Target, Sporulation initiation factor Spo0A: MNQFKKILKKIAKKEGIRVEDVYREMQTAIDAGYYNPDPSIQAAWEKIPLACGKPKPEDVIAYCVKQIKI

Starting design, an antibody Fv (residues numbered sequentially along each chain): VH: EVQLQQSGAELVKPGASVKLSCKASGYTFTSYDMHWVKQRPGRGLEWIGRIDPDNGNTKYNLKFKSKATLTVDKPSSTAYMQLSSLTSEDSAVYYCARDNVRNPPALEYWGQGTTLTVSS VL: QAVVTQESALTTSPGETVTLTCRSSTGDVGGNYFVNWVQEKPRHLFTGLIGGTSIRLPGVPARFSGSLIGNKAALTITGAQTEDEAIYFCALASLTNYVFGGGTKLTVL

Predicted structure:
């Protein structure tokens, strides 16, 4: 979680907005993909581990970080 | 044991506003979208909209965009729907329903419904 | 805005297989929508059955299955039971829309 919070703070500083606004915008983008019935998009979501409930920015960032480091 | 407990029946006059509640228990409230559905005899079910309790973001059926306002109170795990400028067309049973976050999502758990009667 | 059409009523018998269908006025259901199925029993008792076209929700009996048949969605009850007498709604869902069909009243005699 420390890596995630650092990423949010960096984006917020660069964009000149609040950290909570960055988080909300990330969730909006996630929802646009999550609620997209296209089968190829849904297959991509299946690969992302979810902690609890629907995909959150933490889940997506953790997945992306893991994929790059390998 | 997921439970959605809705507020009691309402009798209101045309032109007024009403706020219906849906108290959630048995799960992490902020992890699942909450939906609202209208049921009238002969009209079946109509989706009103959904709210993400984590951030307050909403999506509305265009038919209800100027009629309904969805909010949440995180500390009490309660979702609210305010209906404004009431007419007889708003007389219905209203449900809250929790999204299922399995891919793809679905309305898994439903509240018991709140009957709204708009009468002069 | 799509109109979602279901059979208004169907009658079956205990032990029989019955299939309910769900059609969109805009054409093919597959690939364009999430398909959900919901059961309504007396006294406004609503329970989700199927999400994502074919995924049984937790606690739903195995006799319920969802699928696509041609350009329609289908709910199949294999070995219908008397307690399956209910109203069944399909819903077609996307990011900005969630449209219910008119419901099918299933009678089990």
């Amino acid at each position: 979680m420390n890596q995630f919070k650092k990423i949010l703070k960096k984006i917020a500083k660069k964009e000149g907005i609040r950290v909570e606004d960055v988080y909300r915008e990330m969730q909006t983008a996630i929802d646009a993909g999550y609620y997209n019935p296209d089968p190829s998009i849904q297959a991509a979501w299946e690969k992302i581990p979810l902690a609890c409930g629907k995909p959150k920015p933490e889940d997506v960032i953790a997945y992306c970080v893991k994929q790059i480091k390998i | 044991e997921v439970q959605l407990q809705q507020s009691g029946a309402e009798l209101v006059k045309p032109g007024a506003s009403v706020k219906l509640s849906c108290k959630a228990s048995g799960y992490t409230f902020t992890s699942y979208d909450m939906h609202w559905v209208k049921q009238r005899p002969g009209r079946g079910l109509e989706w009103i909209g959904r709210i993400d309790p984590d951030n307050g973001n909403t999506k509305y059926n265009l038919k209800f965009k100027s009629k309904a306002t969805l909010t949440v109170d995180k500390p009490s795990s309660t979702a609210y729907m305010q209906l404004s400028s009431l007419t007889s067309e708003d007389s219905a049973v209203y449900y809250c329903a929790r999204d299922n976050v399995r891919n793809p999502p679905a309305l898994e758990y439903w509240g018991q419904g709140t009957t709204l009667t708009v009468s002069s | 805005q799509a109109v979602v059409t279901q059979e208004s009523a169907l009658t079956t018998s205990p032990g029989e297989t019955v299939t309910l269908t769900c059609r969109s006025s805009t054409g093919d259901v597959g690939g364009n929508y999430f398909v959900n199925w919901v059961q309504e029993k007396p006294r406004h008792l609503f329970t989700g059955l199927i999400g994502g076209t074919s995924i049984r929700l937790p606690g739903v009996p195995a006799r319920f299955s969802g699928s696509l048949i041609g350009n329609k969605a289908a709910l199949t009850i294999t070995g219908a039971q008397t307690e399956d007498e209910a109203i069944y709604f399909c819903a077609l869902a996307s990011l900005t829309n969630y449209v219910f069909g008119g419901g099918t009243k299933l009678t089990v005699l």

Every structure and outcome below was a structure prediction model's opinion of the interface; nothing was measured in a lab.

## VH D33W / VL F34Y

Against the target, the VH D33W / VL F34Y mutant was predicted to perform far worse than the running best, here the starting design, which was kept. VH Asp33 had formed a salt bridge with the target's Lys54 and a hydrogen bond to its Tyr35. VL Phe34 had packed against the target's Tyr35, Asn36, Pro37 and Gln42. The mutant gave no reliable arrangement from which to read new contacts. Tryptophan could not replace the acid's charge opposite Lys54, which probably hurt, but the two mutations were not separated.

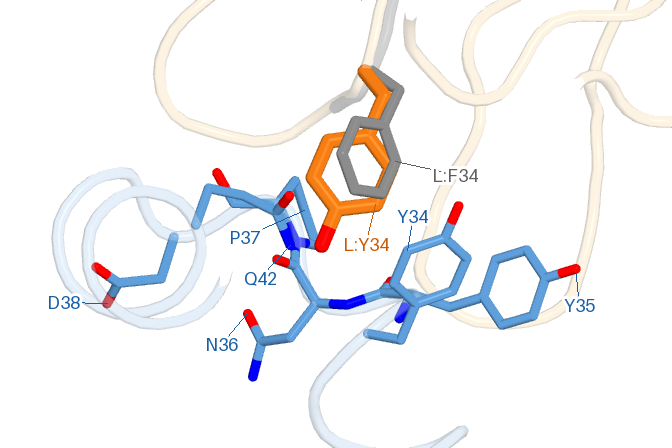
VL F34Y laid onto the earlier design's pose, near target residues Tyr35, Asn36, Pro37 and Gln42; old side chain gray, new one orange, target residues blue. The close-ups each come from a single predicted structure, whose polar contacts are dashed; the text goes by what most predictions agree on, which may be fewer bonds.

## VH V101D / P105W

After VH V101D / P105W, the binder was expected to show a large loss in affinity relative to the running best, which stayed unchanged. VH Val101 had packed on the target's Gly53, with its backbone hydrogen-bonded to Tyr34, while VH Pro105 had packed on Tyr34 and Tyr35. No dependable placement of the mutant emerged. One mutation put a charge where a small nonpolar side chain had sat and the other added much bulk; either could have been poorly tolerated.

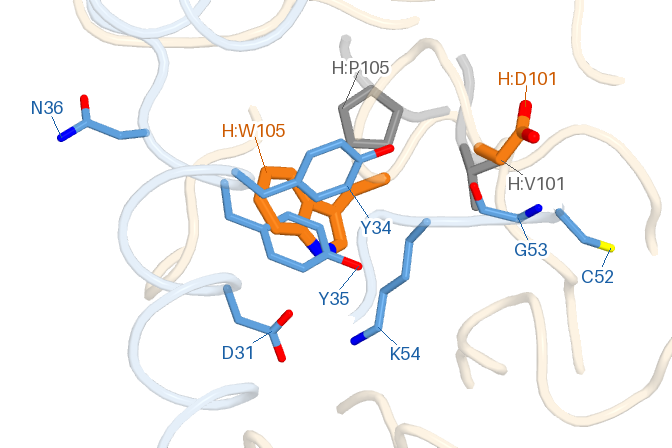
VH V101D and P105W laid onto the earlier design's pose, near target residues Tyr34, Tyr35, Gly53 and Lys54.

## VH D54G

The VH D54G mutant was predicted to bind about as strongly as the running best, and was not carried forward. VH Asp54 had formed a salt bridge with the target's Lys56; Gly54, with no side chain to offer, made no lasting contact. The near-equal prediction suggested that this charge pair had contributed little overall.

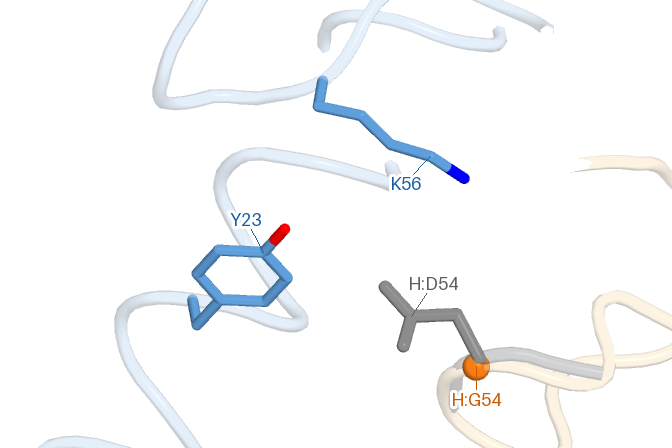
VH D54G near target residues Tyr23 and Lys56.

## VH D54N / P105A

With VH D54N / P105A in place, the target was predicted to be engaged far worse than by the running best, which remained the starting design. Asn54 gave up the negative charge that had paired with the target's Lys56, and Ala105 offered less surface than the proline that had packed on Tyr34 and Tyr35. The model could not place this mutant with confidence. Because D54G had cost almost nothing, the smaller residue at 105 was the likelier problem, though this pair could not prove it.

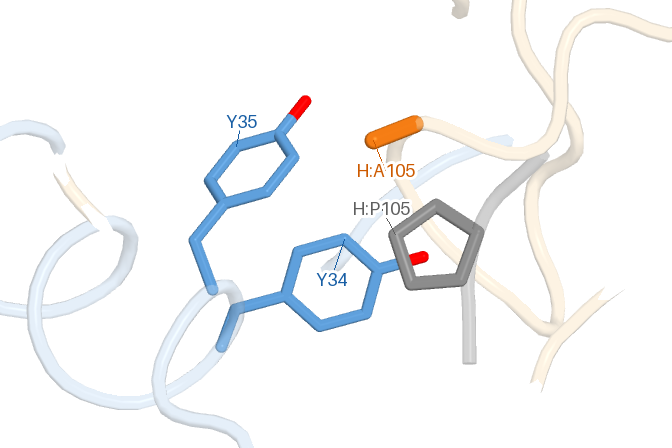
VH P105A laid onto the earlier design's pose, near target residues Tyr34 and Tyr35.

## VH S31G

Against the target, the VH S31G mutant was predicted to perform better than the running best, and it replaced the starting design. VH Ser31 had packed on the target's Cys52 while its backbone bonded to the backbone of Lys54. Gly31 kept the backbone bond, and VH Thr28 now packed on Cys52 instead. VH Asn57 lost its hydrogen bond to the target's Thr28. The smaller residue may have made room for VH Thr28 at Cys52.

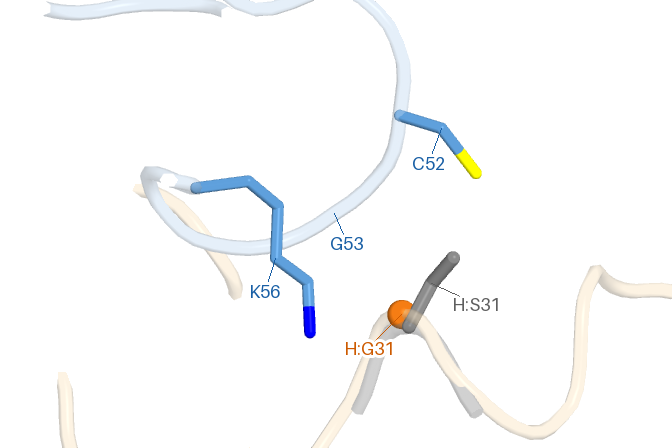
VH S31G near target residues Cys52, Gly53 and Lys56.

## VH R50V / R102T

After VH R50V / R102T, the binder was expected to show a large loss in affinity relative to the running best, so the S31G design stayed in place. VH Arg50 had only grazed the target's Tyr35. VH Arg102 had done more: its side chain hydrogen-bonded to the backbone of Ile48 and packed on Leu50, while its own backbone bonded to Tyr34. The mutant's predicted pose was too uncertain to interpret. The shorter, uncharged threonine probably could not replace arginine's reach, but R50V may also have contributed.

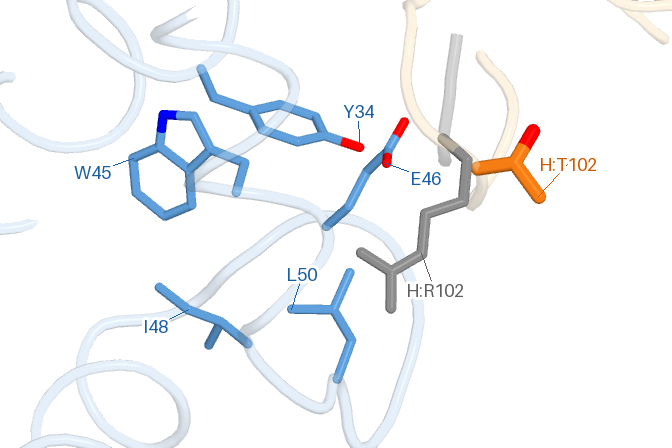
VH R102T laid onto the earlier design's pose, near target residues Tyr34, Trp45, Ile48 and Leu50.

## VH V101L / VL Y33I

The VH V101L / VL Y33I mutant was predicted to bind far less strongly, and the running best was kept. VH Val101 had packed on the target's Gly53 and Lys54, with a backbone hydrogen bond to Tyr34; VL Tyr33 had made only slight contact with Pro37. No trustworthy interface was predicted after the change. Leucine kept the nonpolar character but was larger than valine, so size may have been the difficulty at VH 101. The VL mutation clouded that reading.

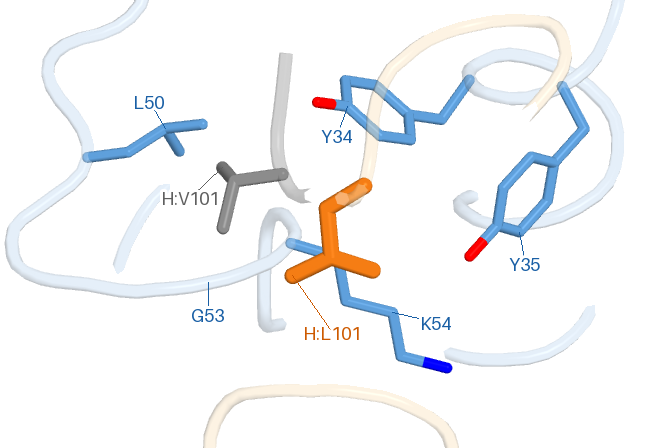
VH V101L near target residues Tyr34, Tyr35, Gly53 and Lys54.

## VH D33A

With VH D33A in place, the target was predicted to be engaged worse than by the running best, which did not change. The mutation removed VH Asp33's salt bridge with the target's Lys54 and its hydrogen bond to Tyr35, leaving Ala33 with a faint touch on Tyr35. VH Asp52 gained packing on Lys54, but this did not make up the difference. Alanine had neither charge nor polar groups in its side chain, which plausibly explained the loss.

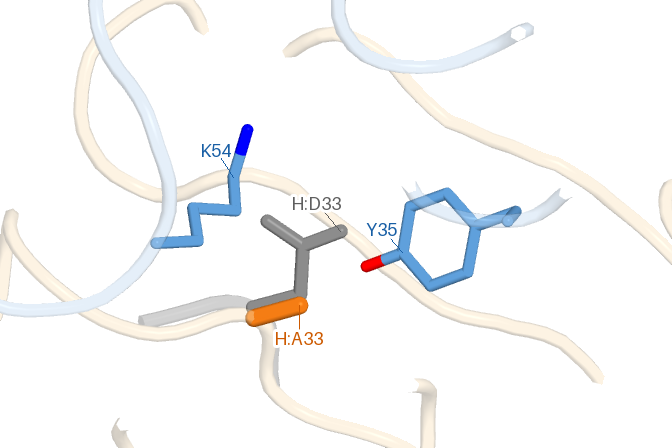
VH D33A near target residues Tyr35 and Lys54.

## VH D52E / VL L95D

Against the target, the VH D52E / VL L95D mutant was predicted to perform far worse than the running best, and was dropped. VH Asp52 had formed a salt bridge with the target's Lys54 despite the nearby like charge of Asp31. VL Leu95 had packed on Ala32 and Tyr35. The prediction offered no usable pose. Glutamate at least preserved the acid, whereas L95D put a charge in a nonpolar contact, making it the likelier cause; the pair left this unproven.

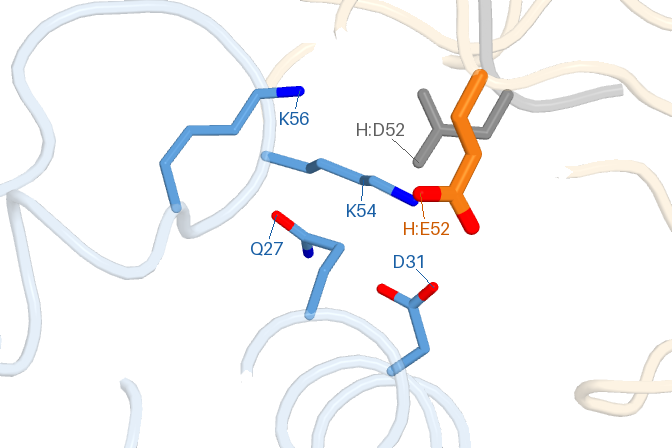
VH D52E near target residues Gln27, Asp31, Lys54 and Lys56.

## VH R50W

After VH R50W, the binder was expected to show a loss in affinity relative to the running best, which was retained. Trp50 exchanged arginine's light contact with the target's Tyr35 for an equally light one with Asp31. Elsewhere, VH Asp54 gained a hydrogen bond to Tyr23 and VH Asn57 one to Thr28, while VH Arg102 lost its bond to the backbone of Ile48. That last loss may have outweighed the gains, but the contacts did not settle the matter.

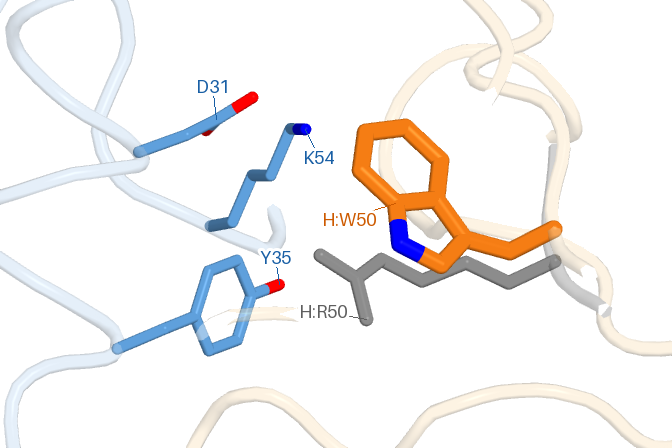
VH R50W near target residues Asp31, Tyr35 and Lys54.

## VH D54E / P105Y

The VH D54E / P105Y mutant was predicted to bind more strongly, and it became the running best. Glu54 touched the target's Tyr23 and Lys56 only lightly, where Asp54 had formed a salt bridge with Lys56. Tyr105 packed on Tyr35, as Pro105 had. The backbone of VH Asn100 gained a hydrogen bond to Tyr34, and VL Leu95 moved from Ala32 and Tyr35 to Asn36 and Pro37. An aromatic ring suited packing against Tyr35, a plausible source of the predicted gain, though neither mutation was tested alone.

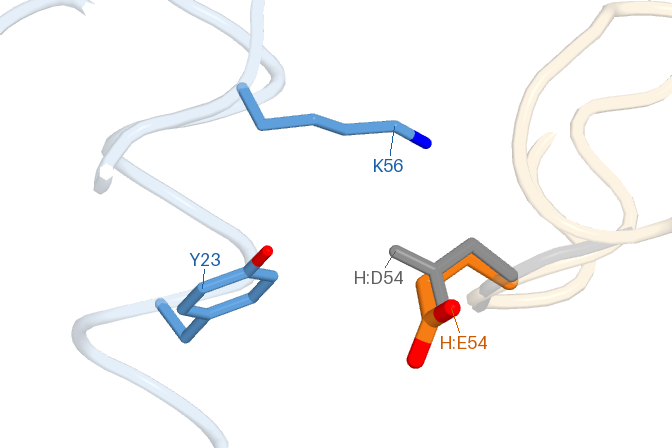
VH D54E near target residues Tyr23 and Lys56.

## VH N100S / Y105K

With VH N100S / Y105K in place, the target was predicted to be engaged worse than by the running best, so Tyr105 and Asn100 were kept. Ser100 lost the backbone hydrogen bond to the target's Tyr34 and merely brushed it. Lys105 still packed on Tyr35, and VL Leu95 returned from Asn36 and Pro37 to Ala32 and Tyr35. Lysine lacked tyrosine's aromatic ring, which may have weakened the contact with Tyr35, but the two mutations shared the result.

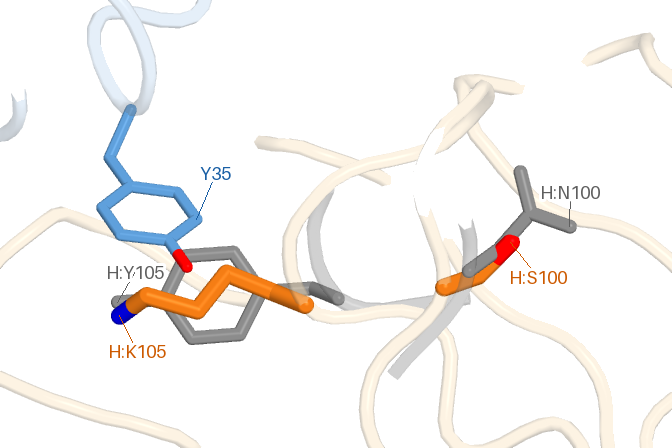
VH Y105K and N100S near target residue Tyr35.

## VL G31M / F34L

Against the target, the VL G31M / F34L mutant was predicted to perform far worse than the running best, which stood. Leu34 still packed on the target's Pro37 and Gln42 but lost Phe34's contacts with Tyr35 and Asn36. Met31 made no stable contact, where Gly31 had lightly touched Pro37, Asp38 and Pro39. VL Leu95 also lost its packing on Pro37. Leucine was nonpolar but not aromatic, which may explain the lost contact with Tyr35; G31M could have added to the damage.

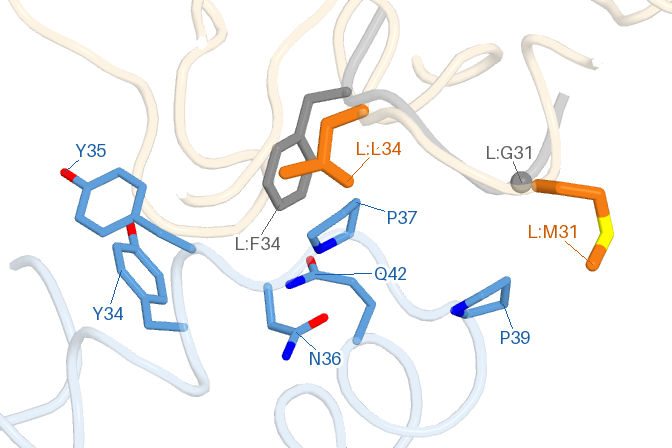
VL F34L and G31M near target residues Tyr35, Asn36, Pro37, Pro39 and Gln42.

## VL F34Q

After VL F34Q, the binder was expected to show a large loss in affinity relative to the running best, which again kept Phe34. That ring had packed on the target's Tyr35, Asn36, Pro37 and Gln42. With glutamine, the model found no convincing way to dock the pair. A polar, non-aromatic side chain was probably a poor substitute here, and this time no second mutation confused the result.

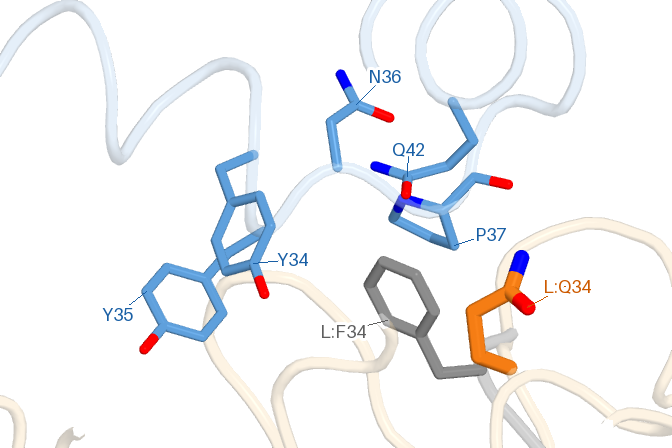
VL F34Q laid onto the earlier design's pose, near target residues Tyr35, Asn36, Pro37 and Gln42.

## VH D99E / N103R

The VH D99E / N103R mutant was predicted to bind more strongly, and it became the new running best. Glu99 kept the hydrogen bond to the target's Tyr35 and also packed on it. Arg103 formed a salt bridge with Glu46, where Asn103 had only skimmed Tyr34. Against this, VH Arg50 now sat near the like-charged Lys54, and VH Asn100 lost its backbone bond to Tyr34. The new opposite-charge pair was a plausible contributor, but the two mutations were not separated.

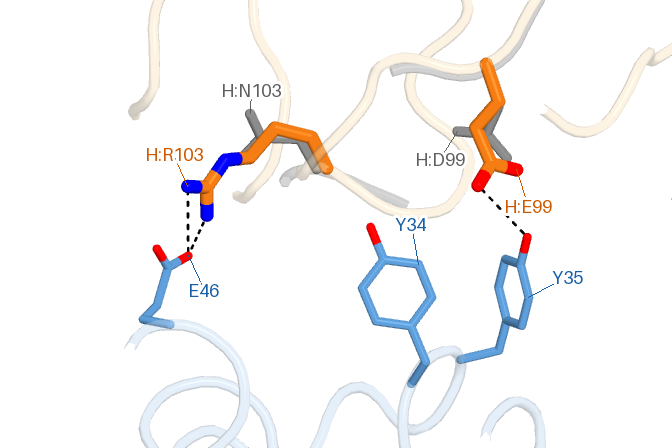
VH D99E and N103R near target residues Tyr34, Tyr35 and Glu46.

## Final design

This last mutant was the overall best, predicted to bind far more strongly than the starting design. It carried VH S31G, D54E, P105Y, D99E and N103R.

Final design: VH: EVQLQQSGAELVKPGASVKLSCKASGYTFTGYDMHWVKQRPGRGLEWIGRIDPENGNTKYNLKFKSKATLTVDKPSSTAYMQLSSLTSEDSAVYYCARENVRRPYALEYWGQGTTLTVSS VL: QAVVTQESALTTSPGETVTLTCRSSTGDVGGNYFVNWVQEKPRHLFTGLIGGTSIRLPGVPARFSGSLIGNKAALTITGAQTEDEAIYFCALASLTNYVFGGGTKLTVL

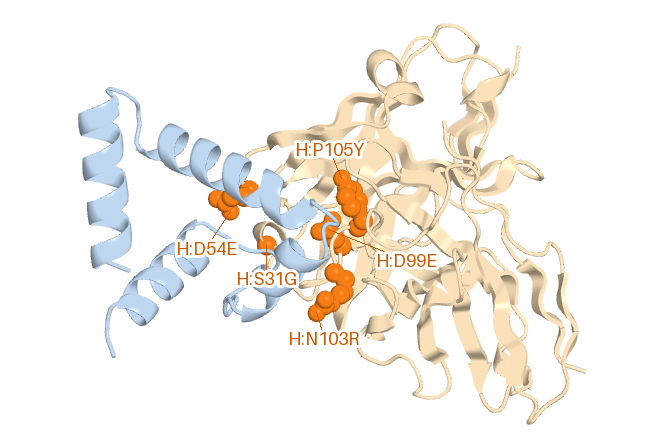
The whole final complex, target pale blue and binder pale orange, with the side chains that differ from the start as orange spheres.

## What this target wanted from a binder

The predictions favored an acid at VH 33 to meet the target's Lys54 and Tyr35; removing it alone was costly. VH Asp52 also paired with Lys54 and was best left alone, although its only test was a combined one.

At VL 34 they favored phenylalanine against Tyr35, Asn36, Pro37 and Gln42. Glutamine failed alone, and tyrosine and leucine failed in pairs. VL Leu95 appeared to need a nonpolar side chain, with less certainty.

In the third heavy-chain loop, they favored keeping Val101 and Arg102, tyrosine at 105 beside Tyr35, glutamate at 99, and arginine at 103 opposite Glu46. All of these rested on paired mutations. Tryptophan, alanine and lysine at 105 each belonged to a losing pair, so an aromatic ring alone was no guarantee.

Glycine at VH 31 was favored on its own evidence. VH Arg50 was better kept than changed to tryptophan, for reasons the contacts left unclear. VH 54 was tolerant: losing its charge pair with Lys56 was predicted to cost little. The main things to avoid were losing the acid at VH 33 and replacing the phenylalanine at VL 34.